Our target is a DUF2459 domain-containing protein from Bacillota, or possibly one domain of it: MKKHRIYILLTHSGSLLAKCINFYTKEPYTHVSIAFDEELKELYSFGRLRPNNPIIGGFVKEDIKNGTYARFPETRCALYSLDISERQYKRLLRELEKFKRNQQKYRYNLLGLLGVAINYPIERKYNYFCSQFVSSLLKNSGIKLIDKPTALTAPKDFRECRQLNLIYEGKLRNYYLSNHTFNHTLVENN

We start from this minibinder of 63 residues: DDDDFDDLDEEERLFLAIMMRLARMLIALDRSDDDDDDDDRKKLRRFLMSIFLKVLALMFNVN

Predicted complex (target, then binder):
Amino acid sequence: MKKHRIYILLTHSGSLLAKCINFYTKEPYTHVSIAFDEELKELYSFGRLRPNNPIIGGFVKEDIKNGTYARFPETRCALYSLDISERQYKRLLRELEKFKRNQQKYRYNLLGLLGVAINYPIERKYNYFCSQFVSSLLKNSGIKLIDKPTALTAPKDFRECRQLNLIYEGKLRNYYLSNHTFNHTLVENN
Amino acid sequence: DDDDFDDLDEEERLFLAIMMRLARMLIALDRSDDDDDDDDRKKLRRFLMSIFLKVLALMFNVN
């Protein structure tokens, strides 16, 4: 049976407001995405549907070269890898396809963020926040990493997960600029 | 954006209402010049502020 590698990306934009909040909360990362390639070309999460509106969000395919990341060159990240079975990988792709087919139905679970803050899980159909999405996708694929309700999962839970292998931490722009087509081996098995 | 508020769904509107009420409660807790401030009022203010800031931190993502 083949093994497949997937990636978990934690980010922090580095904006002044994000820095103030990071200082107050002591959390280094506020966003999490899942990727299916080491170049982060197949990178998915829940986030803003409109660049200047923090309220309207949904299921998105993220682009690290253009768009939001180009606007925030100071974005810091932690990139993790995980090796999974072929069965888990096929299930993971099948679960992801459900989000892709129904993209317009999905909205960001803003009430769920309040739920995390008060430790009360709030689940609404077609509503996810970023860490809830990634955790749900993994759990529904038989990948057990975080022993919490998905609606209570925060980016820090992935950072604290020992099953994930840290392969890069630093500025996201530097990760992208250092990659070569023939040199995709940034990660060895731990 | 000139009309983003009109595009909000019911849950997004509820979220904004809750956040606005939290903000008003925080302002009200700060505006008292009353010497009757006790530890419970200060604890409530810290608790509400931590919720408010934690939600803002989780909302800030890169896309």

Let's look at the site. The target's helices offer hydrophobic side chains, including I21, Y24, L110, L111, L113 and L114. Its strands contribute T30, G47 and R48, and its loops add P54, I55 and Y108, along with the charged E27, R50, R107 and R124. Every verdict on binding here is a prediction from a modeled interface, with structures and outcomes alike computed rather than measured.

## Variant 1: D7L

We begin with D7L, in a binder loop, which is predicted to bind worse than the starting design. It trades a negative charge for a hydrophobic side chain, but neither design can be placed reliably on the target, so contacts cannot tell us why.

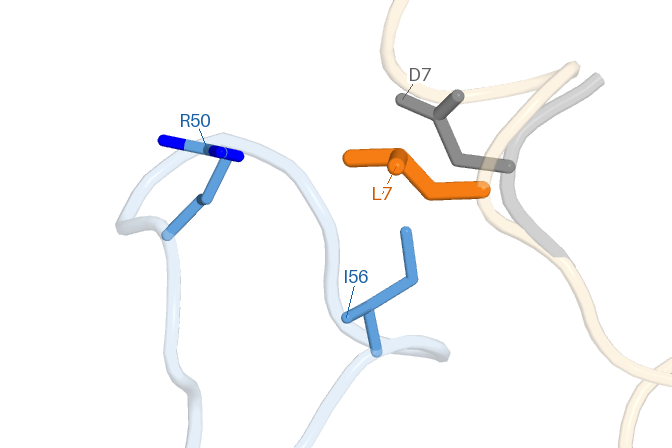
D7L near target R50 and I56, with the old side chain gray, the new one orange and target residues blue. Here and below, any dashes link polar atoms that lie close in one sampled model; the text goes by what most predictions agree on, which may be fewer bonds.

## Variant 2: F15R, L53F and K54R

Next come F15R in the binder's first helix and L53F and K54R in its second, together a predicted loss. The binding geometry is still uncertain, and we cannot separate the three effects.

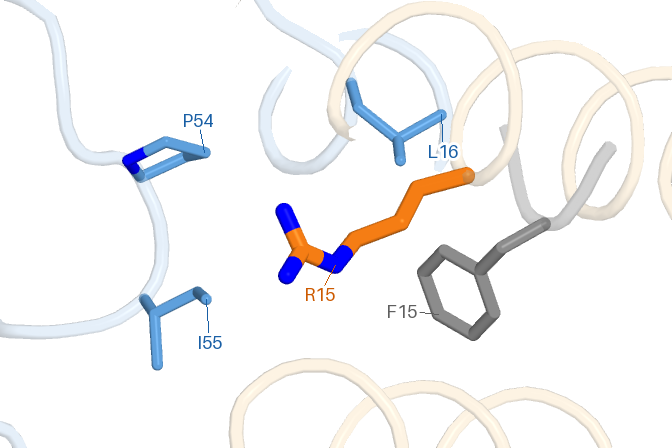
F15R near target L16, P54 and I55, with the old binder laid onto the new pose.

## Variant 3: I18M

I18M, in the first helix, is also predicted to bind worse. A branched hydrophobic side chain becomes a more flexible one, again with no dependable structure to interpret. The starting design remains our baseline.

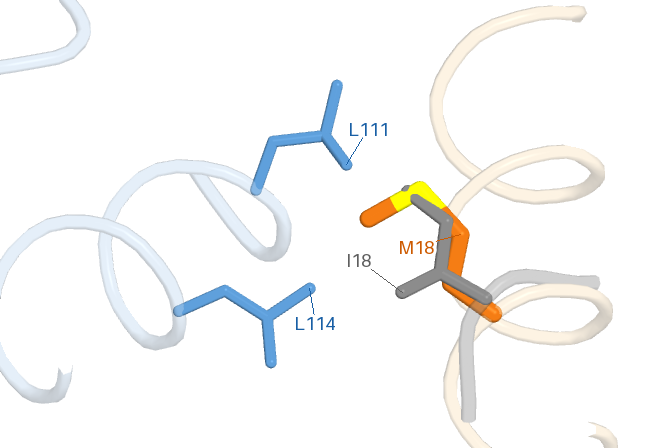
I18M beside target L111 and L114.

## Variant 4: A57G

A57G, in the second helix, is predicted to bind better. For the first time the binder settles into a credible position, with its G57 just grazing target I21 and T30. Glycine lacks alanine's methyl group and allows more backbone conformations, so it may let the end of the helix fit against this surface. We carry A57G forward.

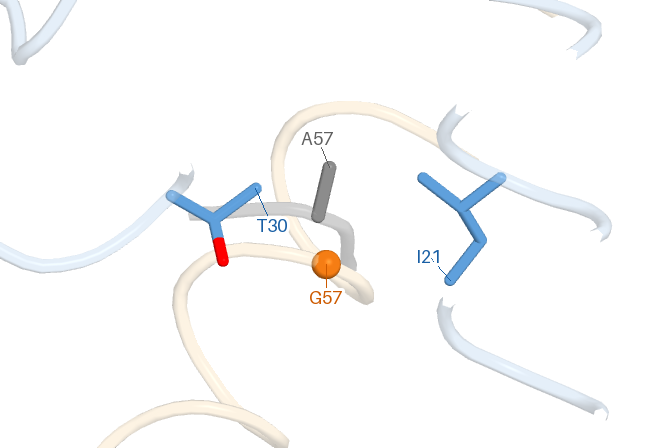
A57G beside target I21 and T30.

## Variant 5: D4H

Against that new baseline, the loop substitution D4H is a predicted loss. Binder D4 forms a salt bridge with target R50, and with histidine the binder's placement becomes uncertain. A mostly neutral ring is probably a poor replacement for a carboxylate next to arginine.

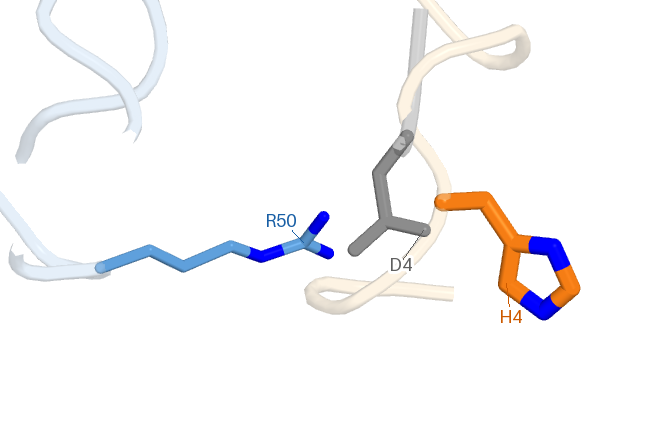
D4H near target R50, with the variant laid onto the earlier pose.

## Variant 6: M59R

M59R, in the loop after the second helix, is predicted to bind worse. Binder M59 rests against target L110, whereas the arginine variant finds no convincing position. A charge may be costly beside that hydrophobic surface.

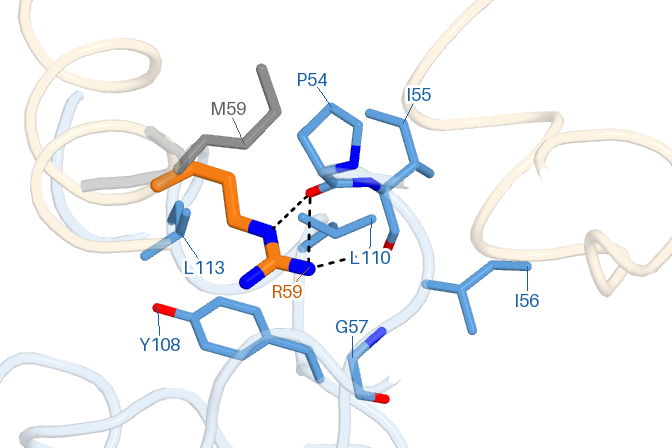
M59R among target residues including P54, I55, Y108 and L110.

## Variant 7: F15D

Back in the first helix, F15D brings a large predicted loss. The binder's phenylalanine lies against target L110 and L114, and with aspartate the complex is no longer well defined. Presumably a short, charged side chain cannot cover those leucines as the ring does.

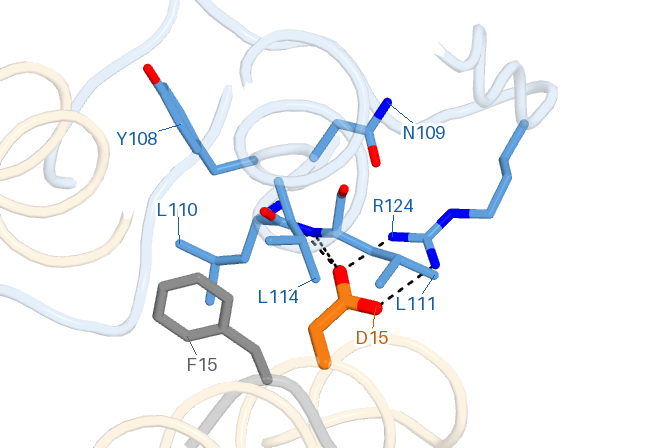
F15D with nearby target residues, including L110, L111, L114 and R124.

## Variant 8: V55A, G57A and V62M

Combining V55A, G57A and V62M gives a predicted loss. In the baseline's second helix, V55 meets target L113 and L114, and G57 brushes target I21 and T30. In the binder's tail, V62 sits against target G47 and Y108 and makes a backbone hydrogen bond to target R48. The variant has no reliable placement. Undoing the helpful glycine is a plausible cause, but shrinking V55 or lengthening V62 could also contribute.

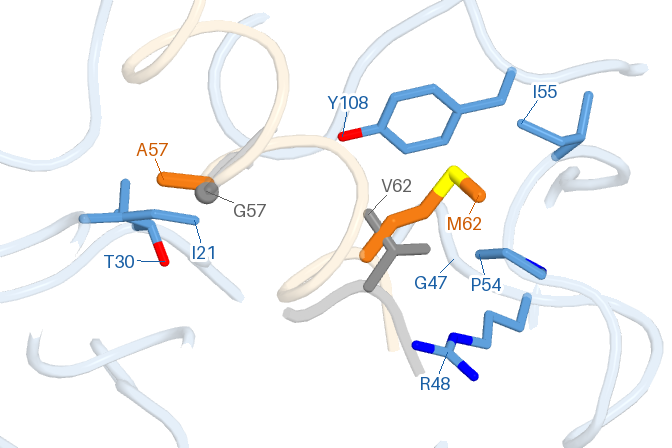
V62M and G57A with target residues including I21, T30, G47, R48 and Y108.

## Variant 9: F15S

F15S is predicted to bind far worse. Once again the ring that covers target L110 and L114 is gone, and so is a trustworthy binding geometry. Serine is uncharged, so the likeliest explanation shared with F15D is the loss of hydrophobic bulk.

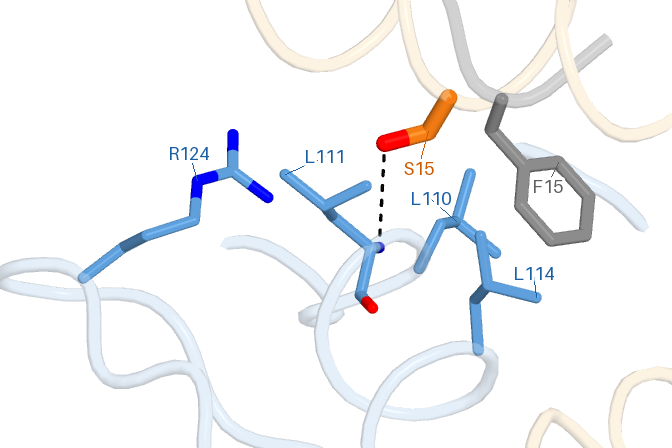
F15S near target L110, L111, L114 and R124.

## Variant 10: F60P

F60P, in the binder's tail, is predicted to bind far better. Where phenylalanine touches target L17, proline nestles among target G47, R48, P54, Y108 and L110, with a backbone hydrogen bond to R48.

The effect spreads. Binder E12 now leans on target L110, and binder G57 and L58 gain backbone hydrogen bonds to target T30 and Y108, respectively. Proline is compact and restricts the backbone, so it may hold the tail in a shape that suits this surface. F60P joins A57G in the baseline.

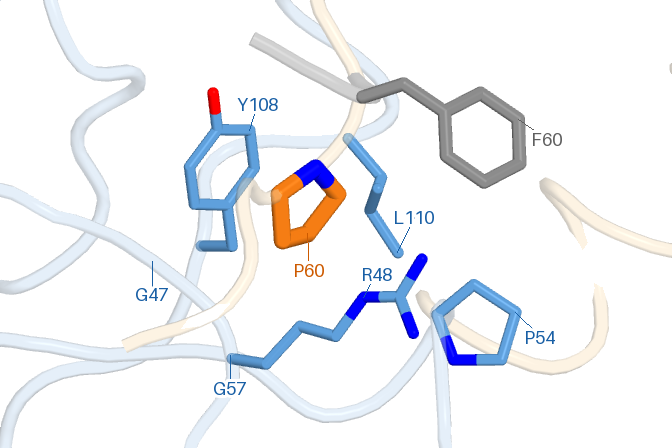
F60P among target G47, R48, P54, Y108 and L110, with the old binder laid onto the new pose.

## Variant 11: E11D, L58M and N63S

Now take E11D, L58M and N63S, which together yield a predicted gain. In the first helix, the shorter D11 keeps the contact with target L111 and the salt bridge to target R124, though it no longer packs against that arginine. In the second, M58 retains contact with target L113 and P155 and the backbone hydrogen bond to Y108, while exchanging target T30 for F129. Flexible methionine often sits well against an aromatic ring.

At the binder's end, N63 touches target V60, whereas S63 makes a backbone-to-backbone hydrogen bond with target D63 and a backbone hydrogen bond to target T68. Binder L53 also picks up target I21. We cannot credit any single substitution, and all three enter the baseline.

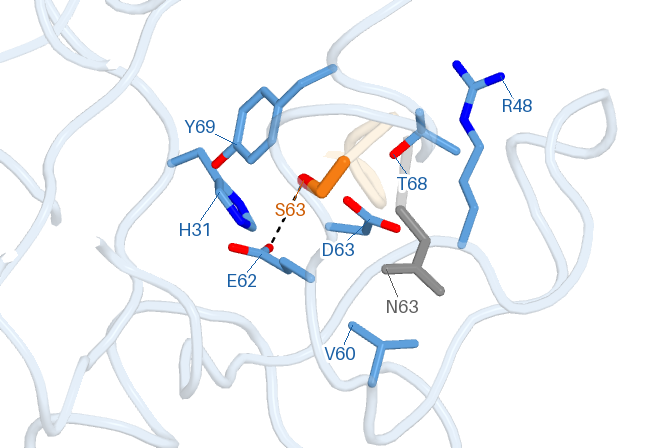
N63S with target residues including V60, D63 and T68.

## Variant 12: L16V

L16V, in the first helix, leaves predicted binding about the same. Both side chains reach target I55, suggesting that the smaller one is enough. Binder V62 and S63 lose their contacts with target T68 at no evident cost, and the baseline keeps leucine.

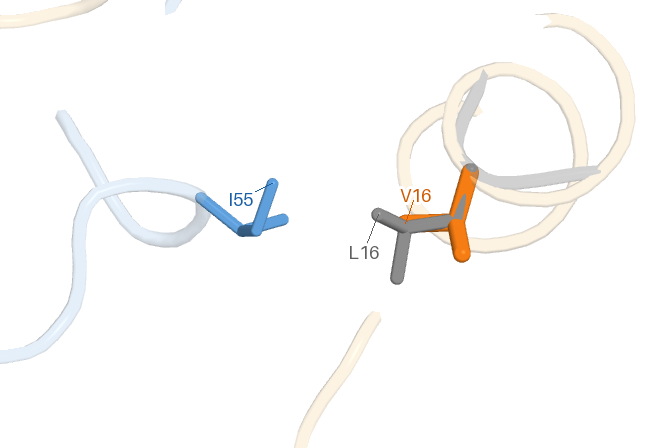
L16V beside target I55.

## Variant 13: D9T, L53F and M59R

With D9T, L53F and M59R, we see a large predicted loss. In the baseline, binder loop residue D9 forms a salt bridge with target R107, L53 lies against target I21 and Y24, and M59 now rests on target P54. None of the replacements holds a steady contact. The binder shifts, and its E12, G57 and P60 lose their links to target L110, T30 and P54, respectively. This variant alone cannot tell us which substitution is responsible.

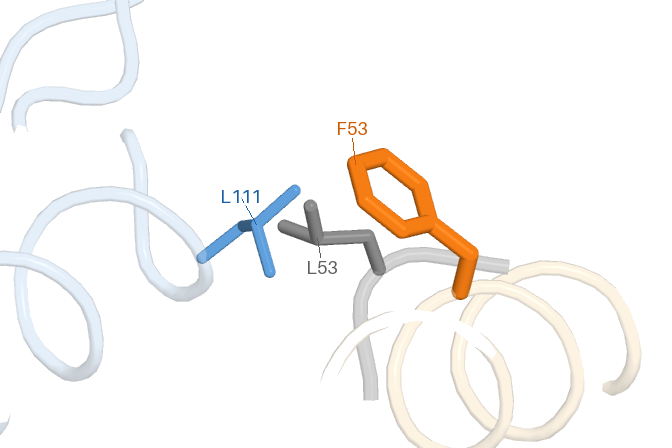
L53F near target L111, with the old binder laid onto the new pose.

## Variant 14: S50H

S50H, in the second helix, is predicted to be roughly neutral. Serine has no consistent partner, and histidine only skims target Y24. Some contacts in the binder's tail drop away, including the backbone pairing of N61 with target R48. We stay with the baseline.

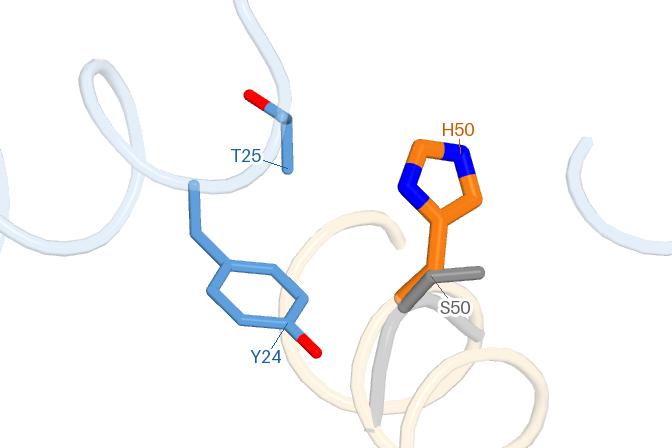
S50H near target Y24 and T25.

## Variant 15: L53F

On its own, L53F makes little difference to predicted binding. Phenylalanine meets target I21 and Y24 as leucine does, although binder S63 loses its hydrogen bond to target T68. This patch seems to accept either hydrophobic side chain, so L53F alone is unlikely to explain variant 13. It is not carried forward.

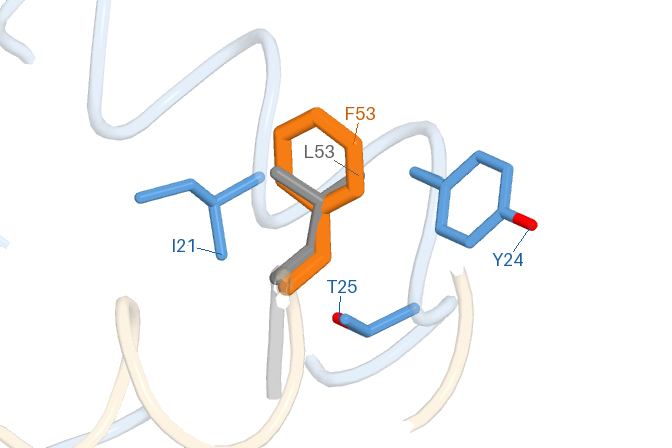
L53F beside target I21, Y24 and T25.

## Variant 16: M59R

We return to M59R, and on the current baseline it is predicted to bind far worse. Methionine's contact with target P54 gives way to an uncertain placement of the whole binder. As in variant 6, the charge appears ill suited to nonpolar surroundings, and it could account for much of the predicted loss in variant 13.

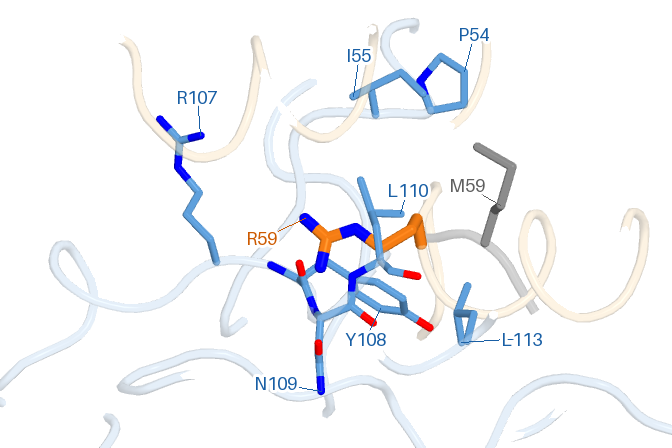
M59R near target P54, I55, Y108 and L110, with the variant laid onto the earlier pose.

## Variant 17: R46D

R46D reverses a charge in the second helix, with essentially no change in predicted binding. Neither side chain engages the target steadily, which probably explains the tolerance. Binder L53 loses touch with target I21, and the baseline stands.

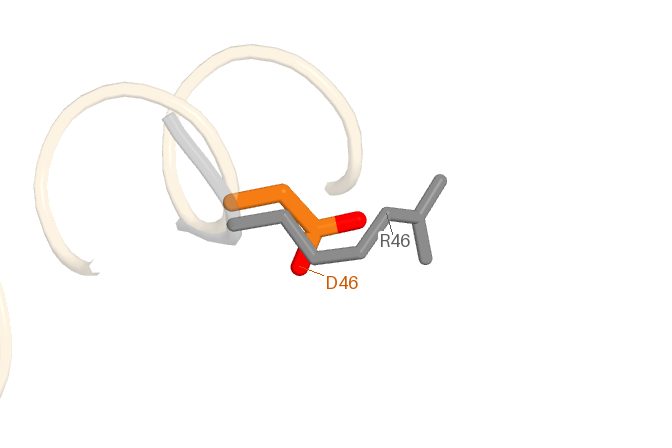
R46D, with no target residue close enough to be drawn.

## What this target wants

The best design is variant 11, which carries E11D, A57G, L58M, F60P and N63S. Its interface is modeled with confidence, and it is predicted to bind far better than the start.

Here is its sequence: DDDDFDDLDEDERLFLAIMMRLARMLIALDRSDDDDDDDDRKKLRRFLMSIFLKVLGMMPNVS

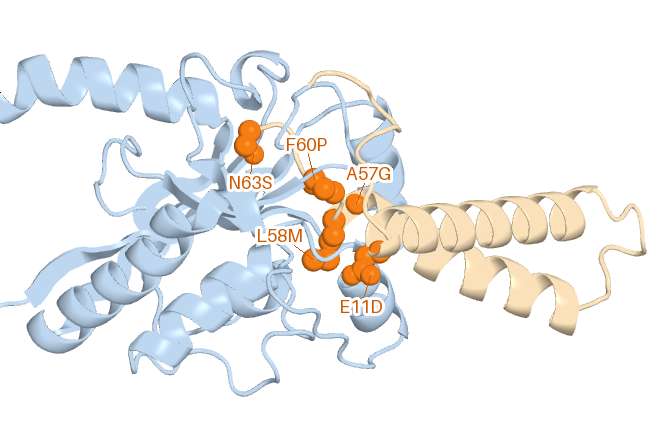
The final complex, with the target pale blue, the binder pale orange and side chains that differ from the start as orange spheres.

So what do the predictions favor? First, hydrophobic cover for the target's helices. Binder F15 on target L110 and L114 is the clearest case, accompanied by binder I18 and V55 around target L114. There is more latitude at binder position 16, which accepts leucine or valine, and at 53, which accepts leucine or phenylalanine.

Second, they favor a close fit where the second helix runs into the tail: glycine at binder position 57, methionine at 59 and proline at 60, with backbone hydrogen bonds from this stretch to target T30, R48 and Y108. Binder D11, M58 and S63 are supported only as a group.

Third, they favor acidic side chains facing the target's arginines: binder D7 at target R50, D9 and E12 at target R107, and D11 at target R124. That advice rests mainly on the modeled contacts.

As for what to avoid, the predictions argue against removing acids near those arginines and, most clearly, against a small polar residue at binder position 15 or an arginine at 59.